Target, a PucR family transcriptional regulator from Streptomyces: MSAVDEQAAAPTAPAAEDPIDVGTIEATIAAALRSGTSSMHAGEIVDLERMLRGHIALLLPSARQAAERLWRGGIDWHRRTARLDGIERQTRQGLGDSTFSGLVQVQLLARDCLWLLDEYTMRVAP

Starting antibody Fv, with heavy (HC) and light (LC) chains each numbered sequentially: VH: QVQLVQSGAEVKKPGSSVKVSCKASGYTFTSYLLHWVRQAPGQGLEWMGWIFAGNGQTQYNEKFKGRVTITADKSTSTAYMELSSLRSEDTAVYYCARGLTTFRYWGQGTTVTVSS VL: DIQMTQSPSSLSASVGDRVTITCKASQNVDDMVAWYQQKPGKAPKSLISSASNLRSGVPSRFSGSGSGTDFTLTISSLQPEDFATYFCQQSLNPLSTFGQGTKVEIK

Folding the sequences together gives this model.
Amino acid sequence: MSAVDEQAAAPTAPAAEDPIDVGTIEATIAAALRSGTSSMHAGEIVDLERMLRGHIALLLPSARQAAERLWRGGIDWHRRTARLDGIERQTRQGLGDSTFSGLVQVQLLARDCLWLLDEYTMRVAP
Amino acid sequence: QVQLVQSGAEVKKPGSSVKVSCKASGYTFTSYLLHWVRQAPGQGLEWMGWIFAGNGQTQYNEKFKGRVTITADKSTSTAYMELSSLRSEDTAVYYCARGLTTFRYWGQGTTVTVSS
Amino acid sequence: DIQMTQSPSSLSASVGDRVTITCKASQNVDDMVAWYQQKPGKAPKSLISSASNLRSGVPSRFSGSGSGTDFTLTISSLQPEDFATYFCQQSLNPLSTFGQGTKVEIK
Repeated sequence: MSAVDEQAAAPTAPAAEDPIDVGTIEATIAAALRSGTSSMHAGEIVDLERMLRGHIALLLPSARQAAERLWRGGIDWHRRTARLDGIERQTRQGLGDSTFSGLVQVQLLARDCLWLLDEYTMRVAP
Repeated sequence: QVQLVQSGAEVKKPGSSVKVSCKASGYTFTSYLLHWVRQAPGQGLEWMGWIFAGNGQTQYNEKFKGRVTITADKSTSTAYMELSSLRSEDTAVYYCARGLTTFRYWGQGTTVTVSS
Repeated sequence: DIQMTQSPSSLSASVGDRVTITCKASQNVDDMVAWYQQKPGKAPKSLISSASNLRSGVPSRFSGSGSGTDFTLTISSLQPEDFATYFCQQSLNPLSTFGQGTKVEIK
């Protein structure tokens, strides 16, 4: 028992910042917005909501940081800050705190995620 | 540099099929959606569908459902759009484009002429 | 499903003129509108995303505004290279739809 190094020096946790998989986020958004004219079962709605919240959580900090570099007296700072505040409010609404149907909530999260992704890609691929 | 290079012009008869290729370079092909958009002479742009080469997922404009098939070959970084049961109103320039909300990168276009 | 209607379909203008092109969506698209420039025989070129975000490398004389259903593209002082056809696009959902185009011609 004691002769083996039981501390398998597990590799350090994976890099904290994996590359953003833009295509996966795009596909999630497309799936969520396609549902506007077709019925979706409850399991699919829950899965999409969970994925969209994760994508927003991934994108939001860098969008917030980029907005903080703008001049606070400018229209761009005010517009972006207001949109980011709205996105944070939307993502903090739990299922129990909303009167939205699950489908409506998924579509709202998808619109937020789409805006964040567009902003991200404009910055990293000027 | 991101580049999308399409196959050459085609002349087709009604009822036949056409398959247009789009070879991507300058980015990770499997990490972005690729769209197909067409433009009839003197007309606006019409979105046809997209493919995510990373997993093969597609979505089509219902106008073309049943006639359009979009595929991708990861080993050559090439997407394909096949349109079947061609009609004269399918005469257009066909573009591939990368993006979701804004199509920042476009192929040079492929003219498909359908004439009897 | 979401229709984009541009006006005018064409206009004639002189170098130095202020040009405004409008685009109306059949339903609310938030700020998810893009604008493109297309010259004959060439693919469209992206100018603006999310109604007002100018793409890097696009001259500052181009600007966009609007939200909801009514959107505008403005060229503050028209230059010779700006004679082209301009398209709006709703990008709220993956079934992207485009306006029919506005041809800007030399007067």

All structures and binding effects described here were computed, and none was measured.

## Variant 1

Changing HC leucine 33 to histidine in CDR-H1 strengthened predicted binding, and the replacement was kept. The leucine had packed against target Glu26 and hydrogen-bonded to it through the backbone, whereas the histidine only grazed Glu26 and Ala30. LC Pro94 also lost its packing on target Ala30. A polar ring may suit the acidic neighbor, but these contacts did not explain the gain.

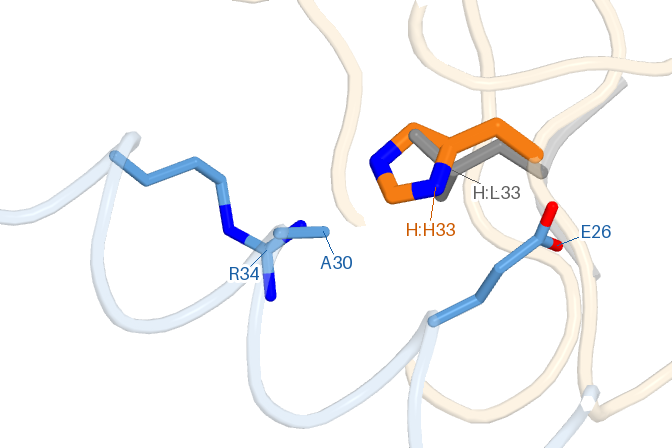
HC leucine 33 (gray, old binder overlaid on the new pose) to histidine (orange), with target Glu26, Ala30 and Arg34 (blue). Each close-up shows one of several predicted models, with close polar atoms joined by dashes; the text counts only contacts that most of the models share.

## Variant 2

HC tyrosine 105 to serine (CDR-H3) and LC asparagine 53 to tyrosine (CDR-L2) together had a negative predicted effect and were dropped. Both original residues made only light contact, Tyr105 with target Ala125 and Pro126, and Asn53 with target Arg80, Trp115, Glu119 and Met122. The variant could not be placed reliably on the target, leaving the cause unresolved.

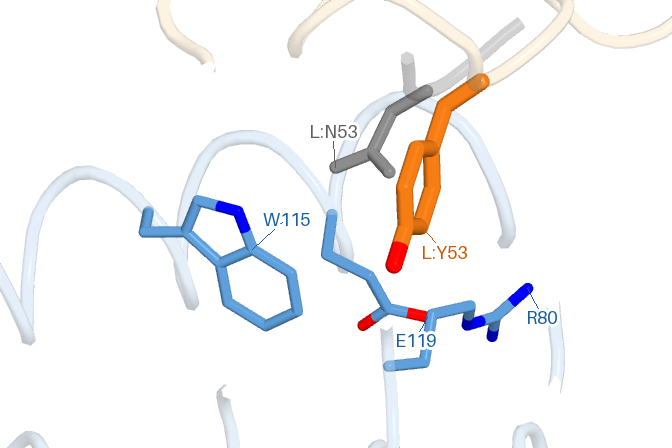
LC asparagine 53 to tyrosine, with target Arg80, Trp115 and Glu119.

## Variant 3

With HC arginine 104 to histidine (CDR-H3) and LC asparagine 93 to glutamine (CDR-L3), predicted binding was stronger, and both were carried forward. The arginine had hydrogen-bonded to the backbone of target Thr121, Ala125 and Pro126, while the shorter histidine rested on Thr121 and Met122. The glutamine gave up a faint contact with target Leu33. HC Leu100 and Thr101 lost contacts with target Leu114 and Asp118, respectively, so the source of the gain was unclear.

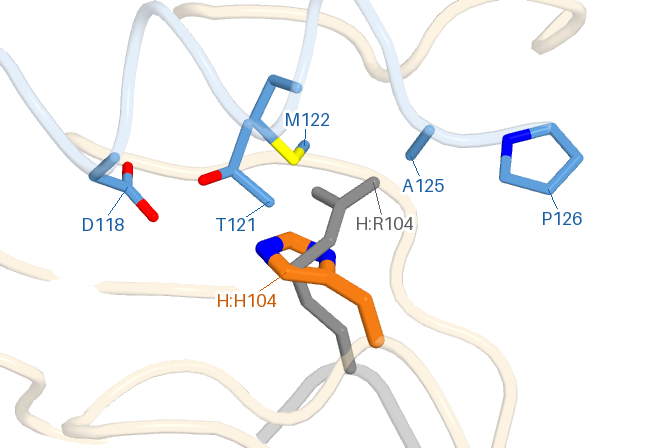
HC arginine 104 to histidine, with target Asp118, Thr121, Met122, Ala125 and Pro126.

## Variant 4

HC glutamine 57 to aspartate (CDR-H2) was combined with LC serine 91 to alanine (CDR-L3). The predicted effect was positive, making this the best design so far. A hydrogen bond to target Arg34 became a glancing contact, although the new negative charge may complement that arginine. Ala91, like the serine, just reached target Leu114. HC Phe52 and Leu100 gained packing on target Gly23 and Leu114, respectively, while other contacts with Gly23 and Met122 lapsed. Neither replacement could be credited alone.

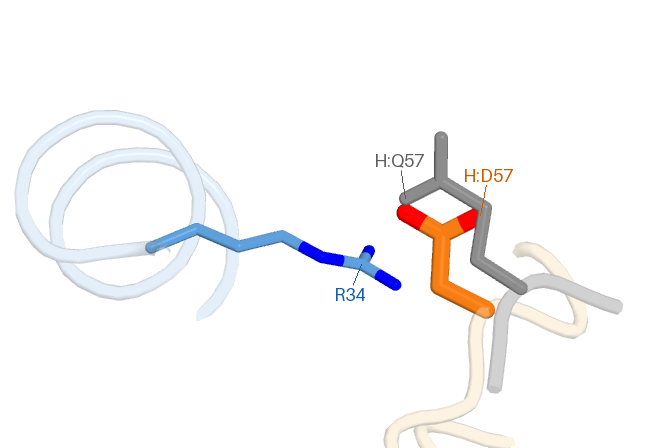
HC glutamine 57 to aspartate, with target Arg34.

## Variant 5

This variant carried HC phenylalanine 52 to leucine (CDR-H2), HC leucine 100 to phenylalanine (CDR-H3), LC serine 50 to tyrosine (CDR-L2) and LC leucine 92 to phenylalanine (CDR-L3). Predicted binding was far weaker, and all were discarded. Leu52 lost target Ala27, Phe100 kept the leucine's partners, Tyr50 traded a hydrogen bond to target Asp118 for packing, and Phe92 added a backbone hydrogen bond to target Arg111. The pose shifted, LC Asp30 lost its salt bridge to Arg111, and LC Asp31 and Met32 left target Trp115. The new rings may have been too bulky together.

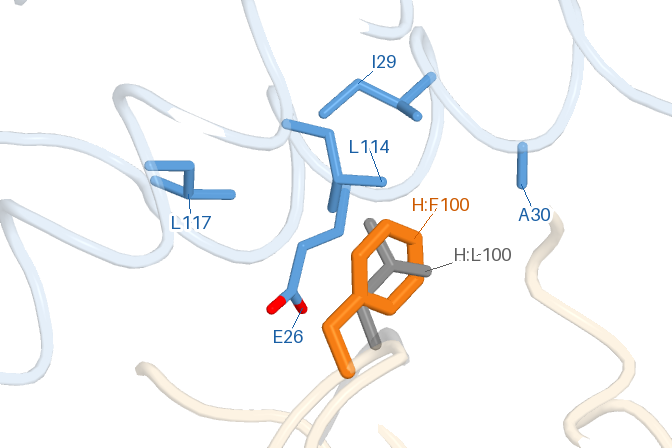
HC leucine 100 to phenylalanine, with target Glu26, Ile29, Ala30, Leu114 and Leu117.

## Variant 6

HC phenylalanine 52 to aspartate weakened predicted binding and was not retained. The ring had lain against target Gly23 and Ala27, whereas the aspartate found no lasting partner. Such small residues leave a flat patch on a helix, which a broad nonpolar side chain probably covers better than a short charged one.

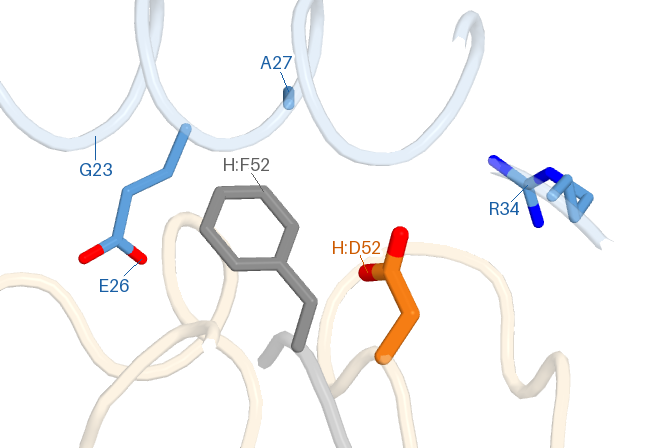
HC phenylalanine 52 to aspartate, with target Gly23, Glu26, Ala27 and Arg34.

## Variant 7

For LC leucine 54 to proline in CDR-L2, the predicted effect was neutral, and leucine stayed. Both residues merely brushed target Met122, suggesting a peripheral position. Neighboring LC Asn53 lost a hydrogen bond to target Arg80 at no evident cost.

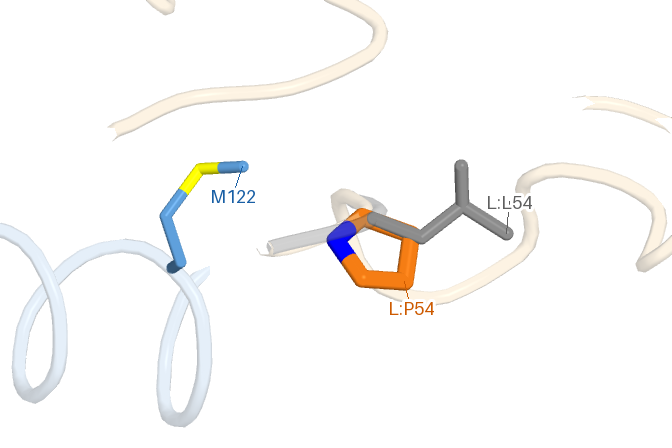
LC leucine 54 to proline, with target Met122.

## Variant 8

Reverting HC histidine 104 to arginine left predicted binding about the same, so histidine remained. By now the histidine hydrogen-bonded to target Asp118 and packed on Met122. Arginine kept that packing, formed a salt bridge with Asp118 and hydrogen-bonded to Thr121. Losses of LC packing on target Trp115 and Met122 may have offset the gains. The result also cautioned against crediting histidine alone for variant 3.

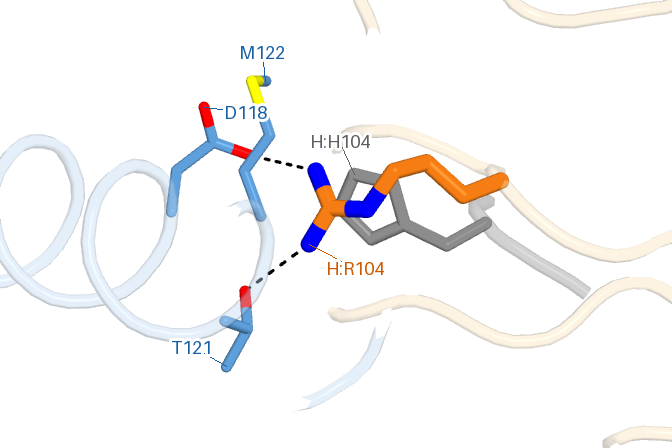
HC histidine 104 to arginine, with target Asp118, Thr121 and Met122.

## Variant 9

LC methionine 32 to phenylalanine (CDR-L1), asparagine 53 to arginine (CDR-L2), and leucine 92 to isoleucine and proline 94 to leucine (both CDR-L3) were made together. Predicted binding was stronger, and all were adopted. Phe32 retained target Leu114 and Trp115 and added Arg111, on which Ile92 packed as the leucine had. Leu94 covered target Ala30 as well as Leu33. Arg53 exchanged a hydrogen bond to target Arg80 for a salt bridge with Asp118 and packing on Trp115 and Glu119, despite lying near Arg80's positive charge. Wider nonpolar coverage and the new charge pair may have outweighed losses elsewhere, but no contribution was isolated.

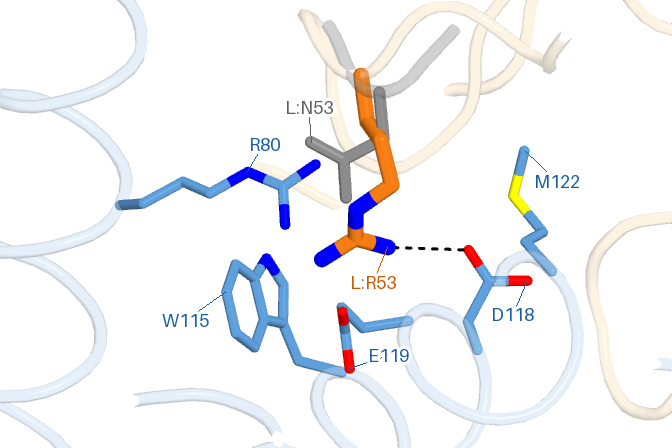
LC asparagine 53 to arginine, with target Arg80, Trp115, Asp118, Glu119 and Met122.

## Variant 10

HC tyrosine 32 to histidine in CDR-H1 had a neutral predicted effect and was not kept. The tyrosine packed on target Val22 and hydrogen-bonded to the Pro126 backbone. Histidine bonded to target Glu26 instead, apparently an even exchange.

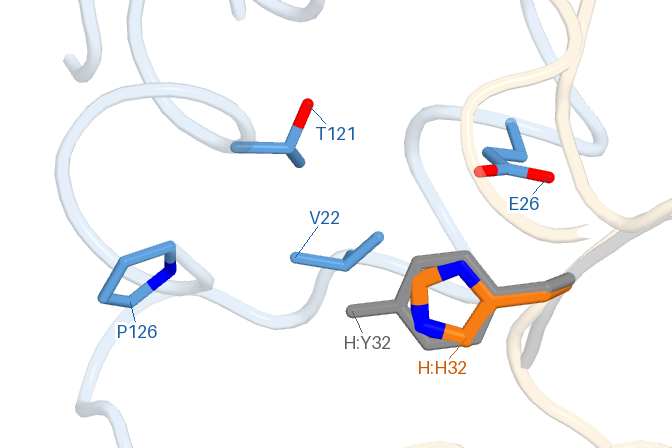
HC tyrosine 32 to histidine, with target Val22, Glu26, Thr121 and Pro126.

## Variant 11

Changing HC threonine 102 to tyrosine in CDR-H3 made little difference to predicted binding, and threonine stayed. A marginal contact with target Asp118 became packing, and LC Arg55 gained a salt bridge to the same aspartate. HC His104 lost target Met122, perhaps canceling the benefit.

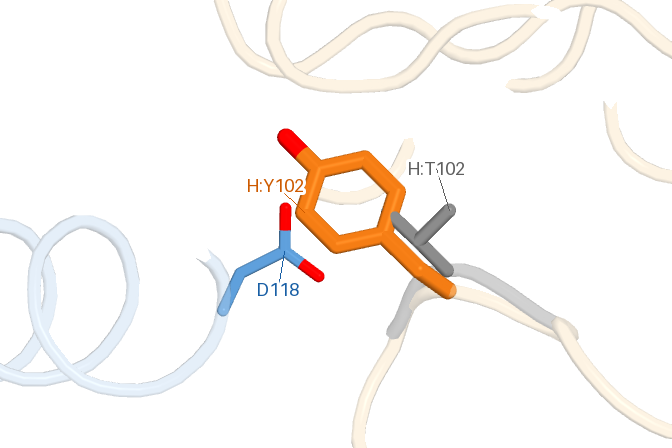
HC threonine 102 to tyrosine, with target Asp118.

## Variant 12

With HC serine 31 to aspartate in CDR-H1, predicted binding was essentially unchanged, and the replacement was set aside. The serine had skimmed target Val22, Gly23 and Glu26. Aspartate packed on Gly23 but approached target Asp21, where repulsion may have balanced the closer fit.

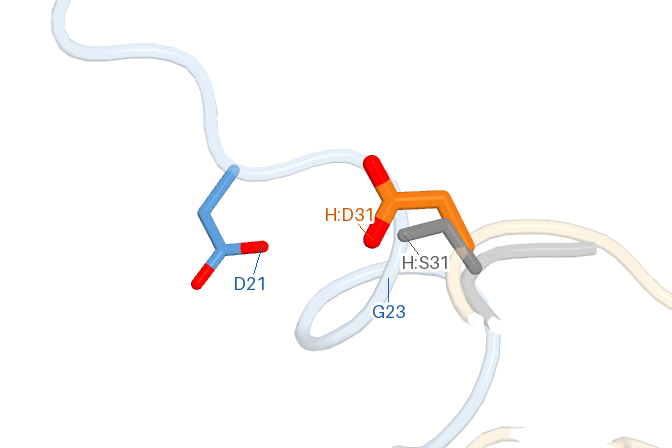
HC serine 31 to aspartate, with target Asp21 and Gly23.

## Variant 13

HC tyrosine 32 to lysine and HC histidine 104 to methionine gave a neutral predicted effect, and neither was retained. Lysine kept target Val22 and exchanged the Pro126 hydrogen bond for a salt bridge with Glu26. Methionine kept target Met122 but lost the Asp118 hydrogen bond. LC Asp31 regained a hydrogen bond to target Trp115, while LC Asp30 lost target Arg111. These exchanges seemed to balance.

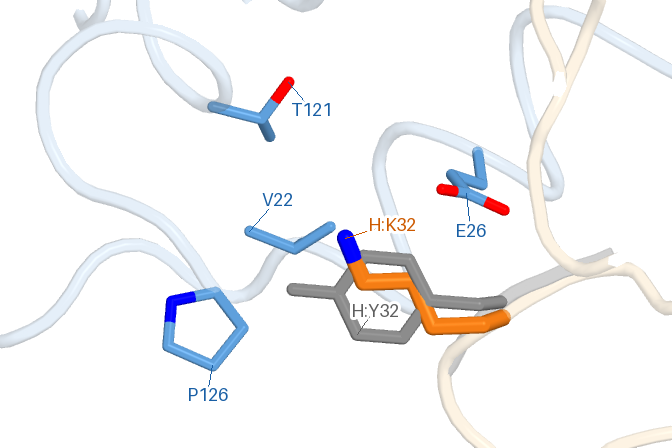
HC tyrosine 32 to lysine, with target Val22, Glu26, Thr121 and Pro126.

## Variant 14

In CDR-H3, HC arginine 98 to glutamate, leucine 100 to tryptophan and threonine 101 to valine accompanied LC serine 52 to arginine in CDR-L2. The predicted effect was strongly negative, and the set was rejected. Glu98 lost a faint contact with target Pro126, and Val101 added packing on target Asp118. Trp100 spread onto target Ala30 and Leu33, which LC Leu94 vacated, suggesting competition for space. Arg52 still packed on target Arg79 but now opposed its charge, and HC His104 lost its Asp118 hydrogen bond. Crowding and repulsion were both plausible causes.

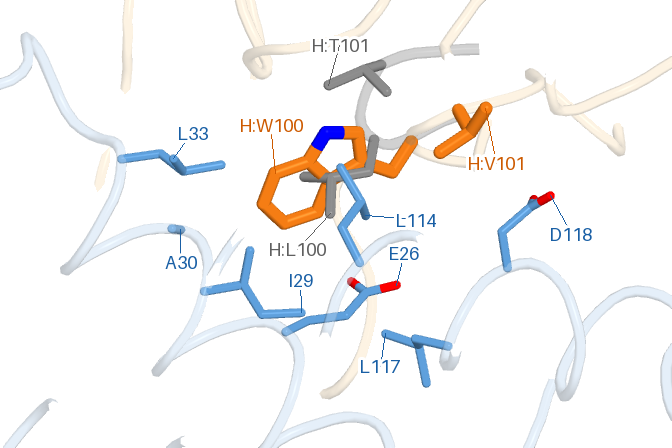
HC leucine 100 to tryptophan and threonine 101 to valine, with target Glu26, Ile29, Ala30, Leu33, Leu114, Leu117 and Asp118.

## Variant 15

HC arginine 98 to glycine left predicted binding much as it was and was not adopted. Only the slight contact with target Pro126 disappeared, so losing the arginine was unlikely by itself to explain variant 14.

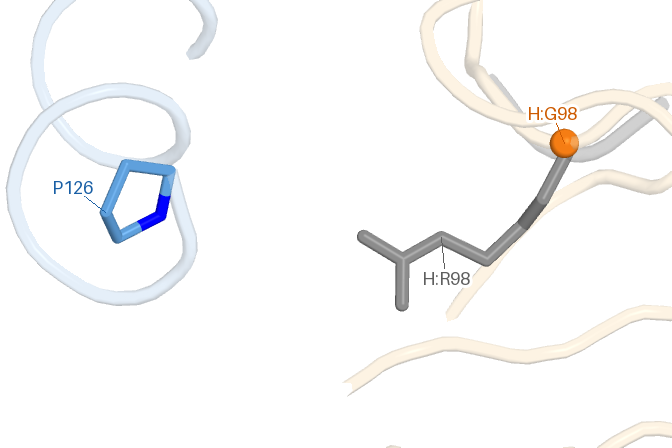
HC arginine 98 to glycine, with target Pro126.

## Variant 16

The predicted effect of HC tyrosine 32 to leucine was neutral, and tyrosine remained. Leucine held neither target Val22 nor Pro126. HC Arg98 gained a salt bridge with target Glu26 as HC His33 lost its backbone hydrogen bond there. The tyrosine's contacts again appeared replaceable.

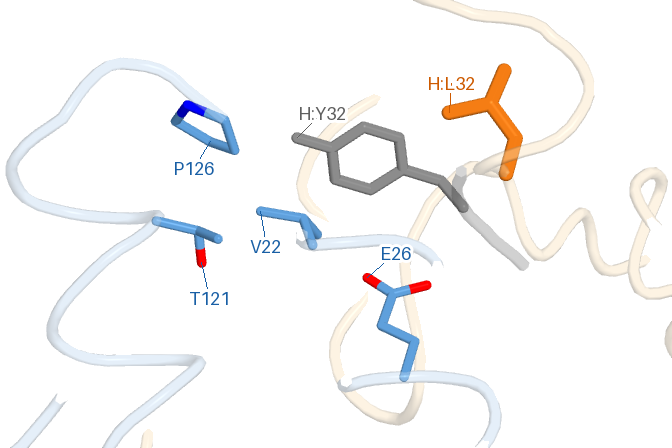
HC tyrosine 32 to leucine, with target Val22, Glu26, Thr121 and Pro126.

## Variant 17

HC tyrosine 32 to histidine and histidine 104 to tyrosine were joined by LC valine 33 to leucine (CDR-L1) and arginine 55 to glutamate (CDR-L2). Predicted binding was much weaker, and none was kept. His104 and Arg55 had both packed on target Met122, whereas Val33 had no consistent contact. No reliable pose emerged to explain the loss. His32 had been tolerated alone, which pointed toward the other replacements or their combination.

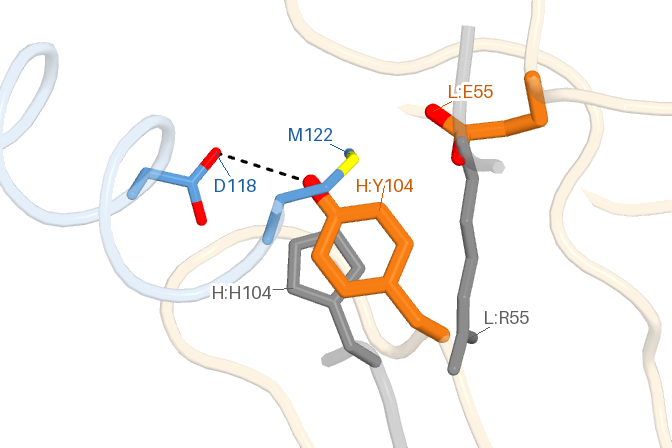
HC histidine 104 to tyrosine and LC arginine 55 to glutamate, with target Asp118 and Met122.

## Final design and target preferences

Variant 9 was the best design overall, with a confidently modeled interface and far stronger predicted binding than the start.

Final sequence: VH: QVQLVQSGAEVKKPGSSVKVSCKASGYTFTSYHLHWVRQAPGQGLEWMGWIFAGNGDTQYNEKFKGRVTITADKSTSTAYMELSSLRSEDTAVYYCARGLTTFHYWGQGTTVTVSS VL: DIQMTQSPSSLSASVGDRVTITCKASQNVDDFVAWYQQKPGKAPKSLISSASRLRSGVPSRFSGSGSGTDFTLTISSLQPEDFATYFCQQAIQLLSTFGQGTKVEIK

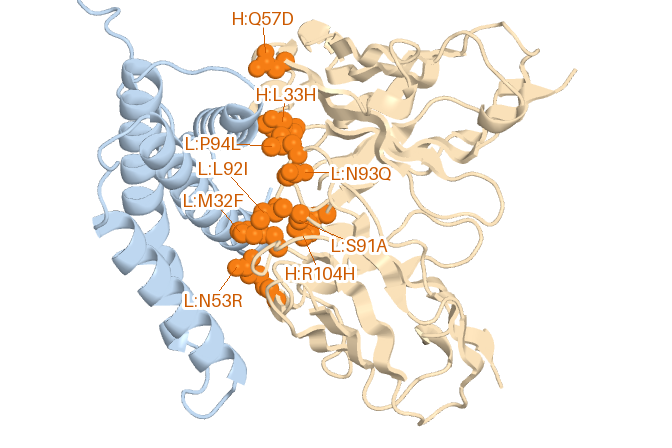
The final complex, with the target pale blue, the binder pale orange and side chains that differ from the start as orange spheres.

The predictions favored nonpolar coverage of the target's helices: HC Phe52 on Gly23 and Ala27, HC Leu100 on Glu26, Ile29 and Leu114, LC Phe32 on Arg111, Leu114 and Trp115, and LC Leu94 on Ala30 and Leu33. They also favored complementary polar partners. HC His33 hydrogen-bonded to target Glu26 in the final model, LC Asp30 and Asp31 paired with target Arg111 and Arg83, and LC Arg53, LC Ser49 and HC His104 engaged target Asp118. Only HC positions 33 and 52 were shown to matter by single replacements, while HC 31, 32, 98, 102 and 104 and LC 54 each tolerated one.

The predictions argued against aspartate at HC 52. Less certainly, because these came in combinations, they disfavored large rings at HC 100 and a positive charge at LC 52 beside target Arg79. Extra contacts alone did not ensure stronger predicted binding, particularly when existing ones were lost.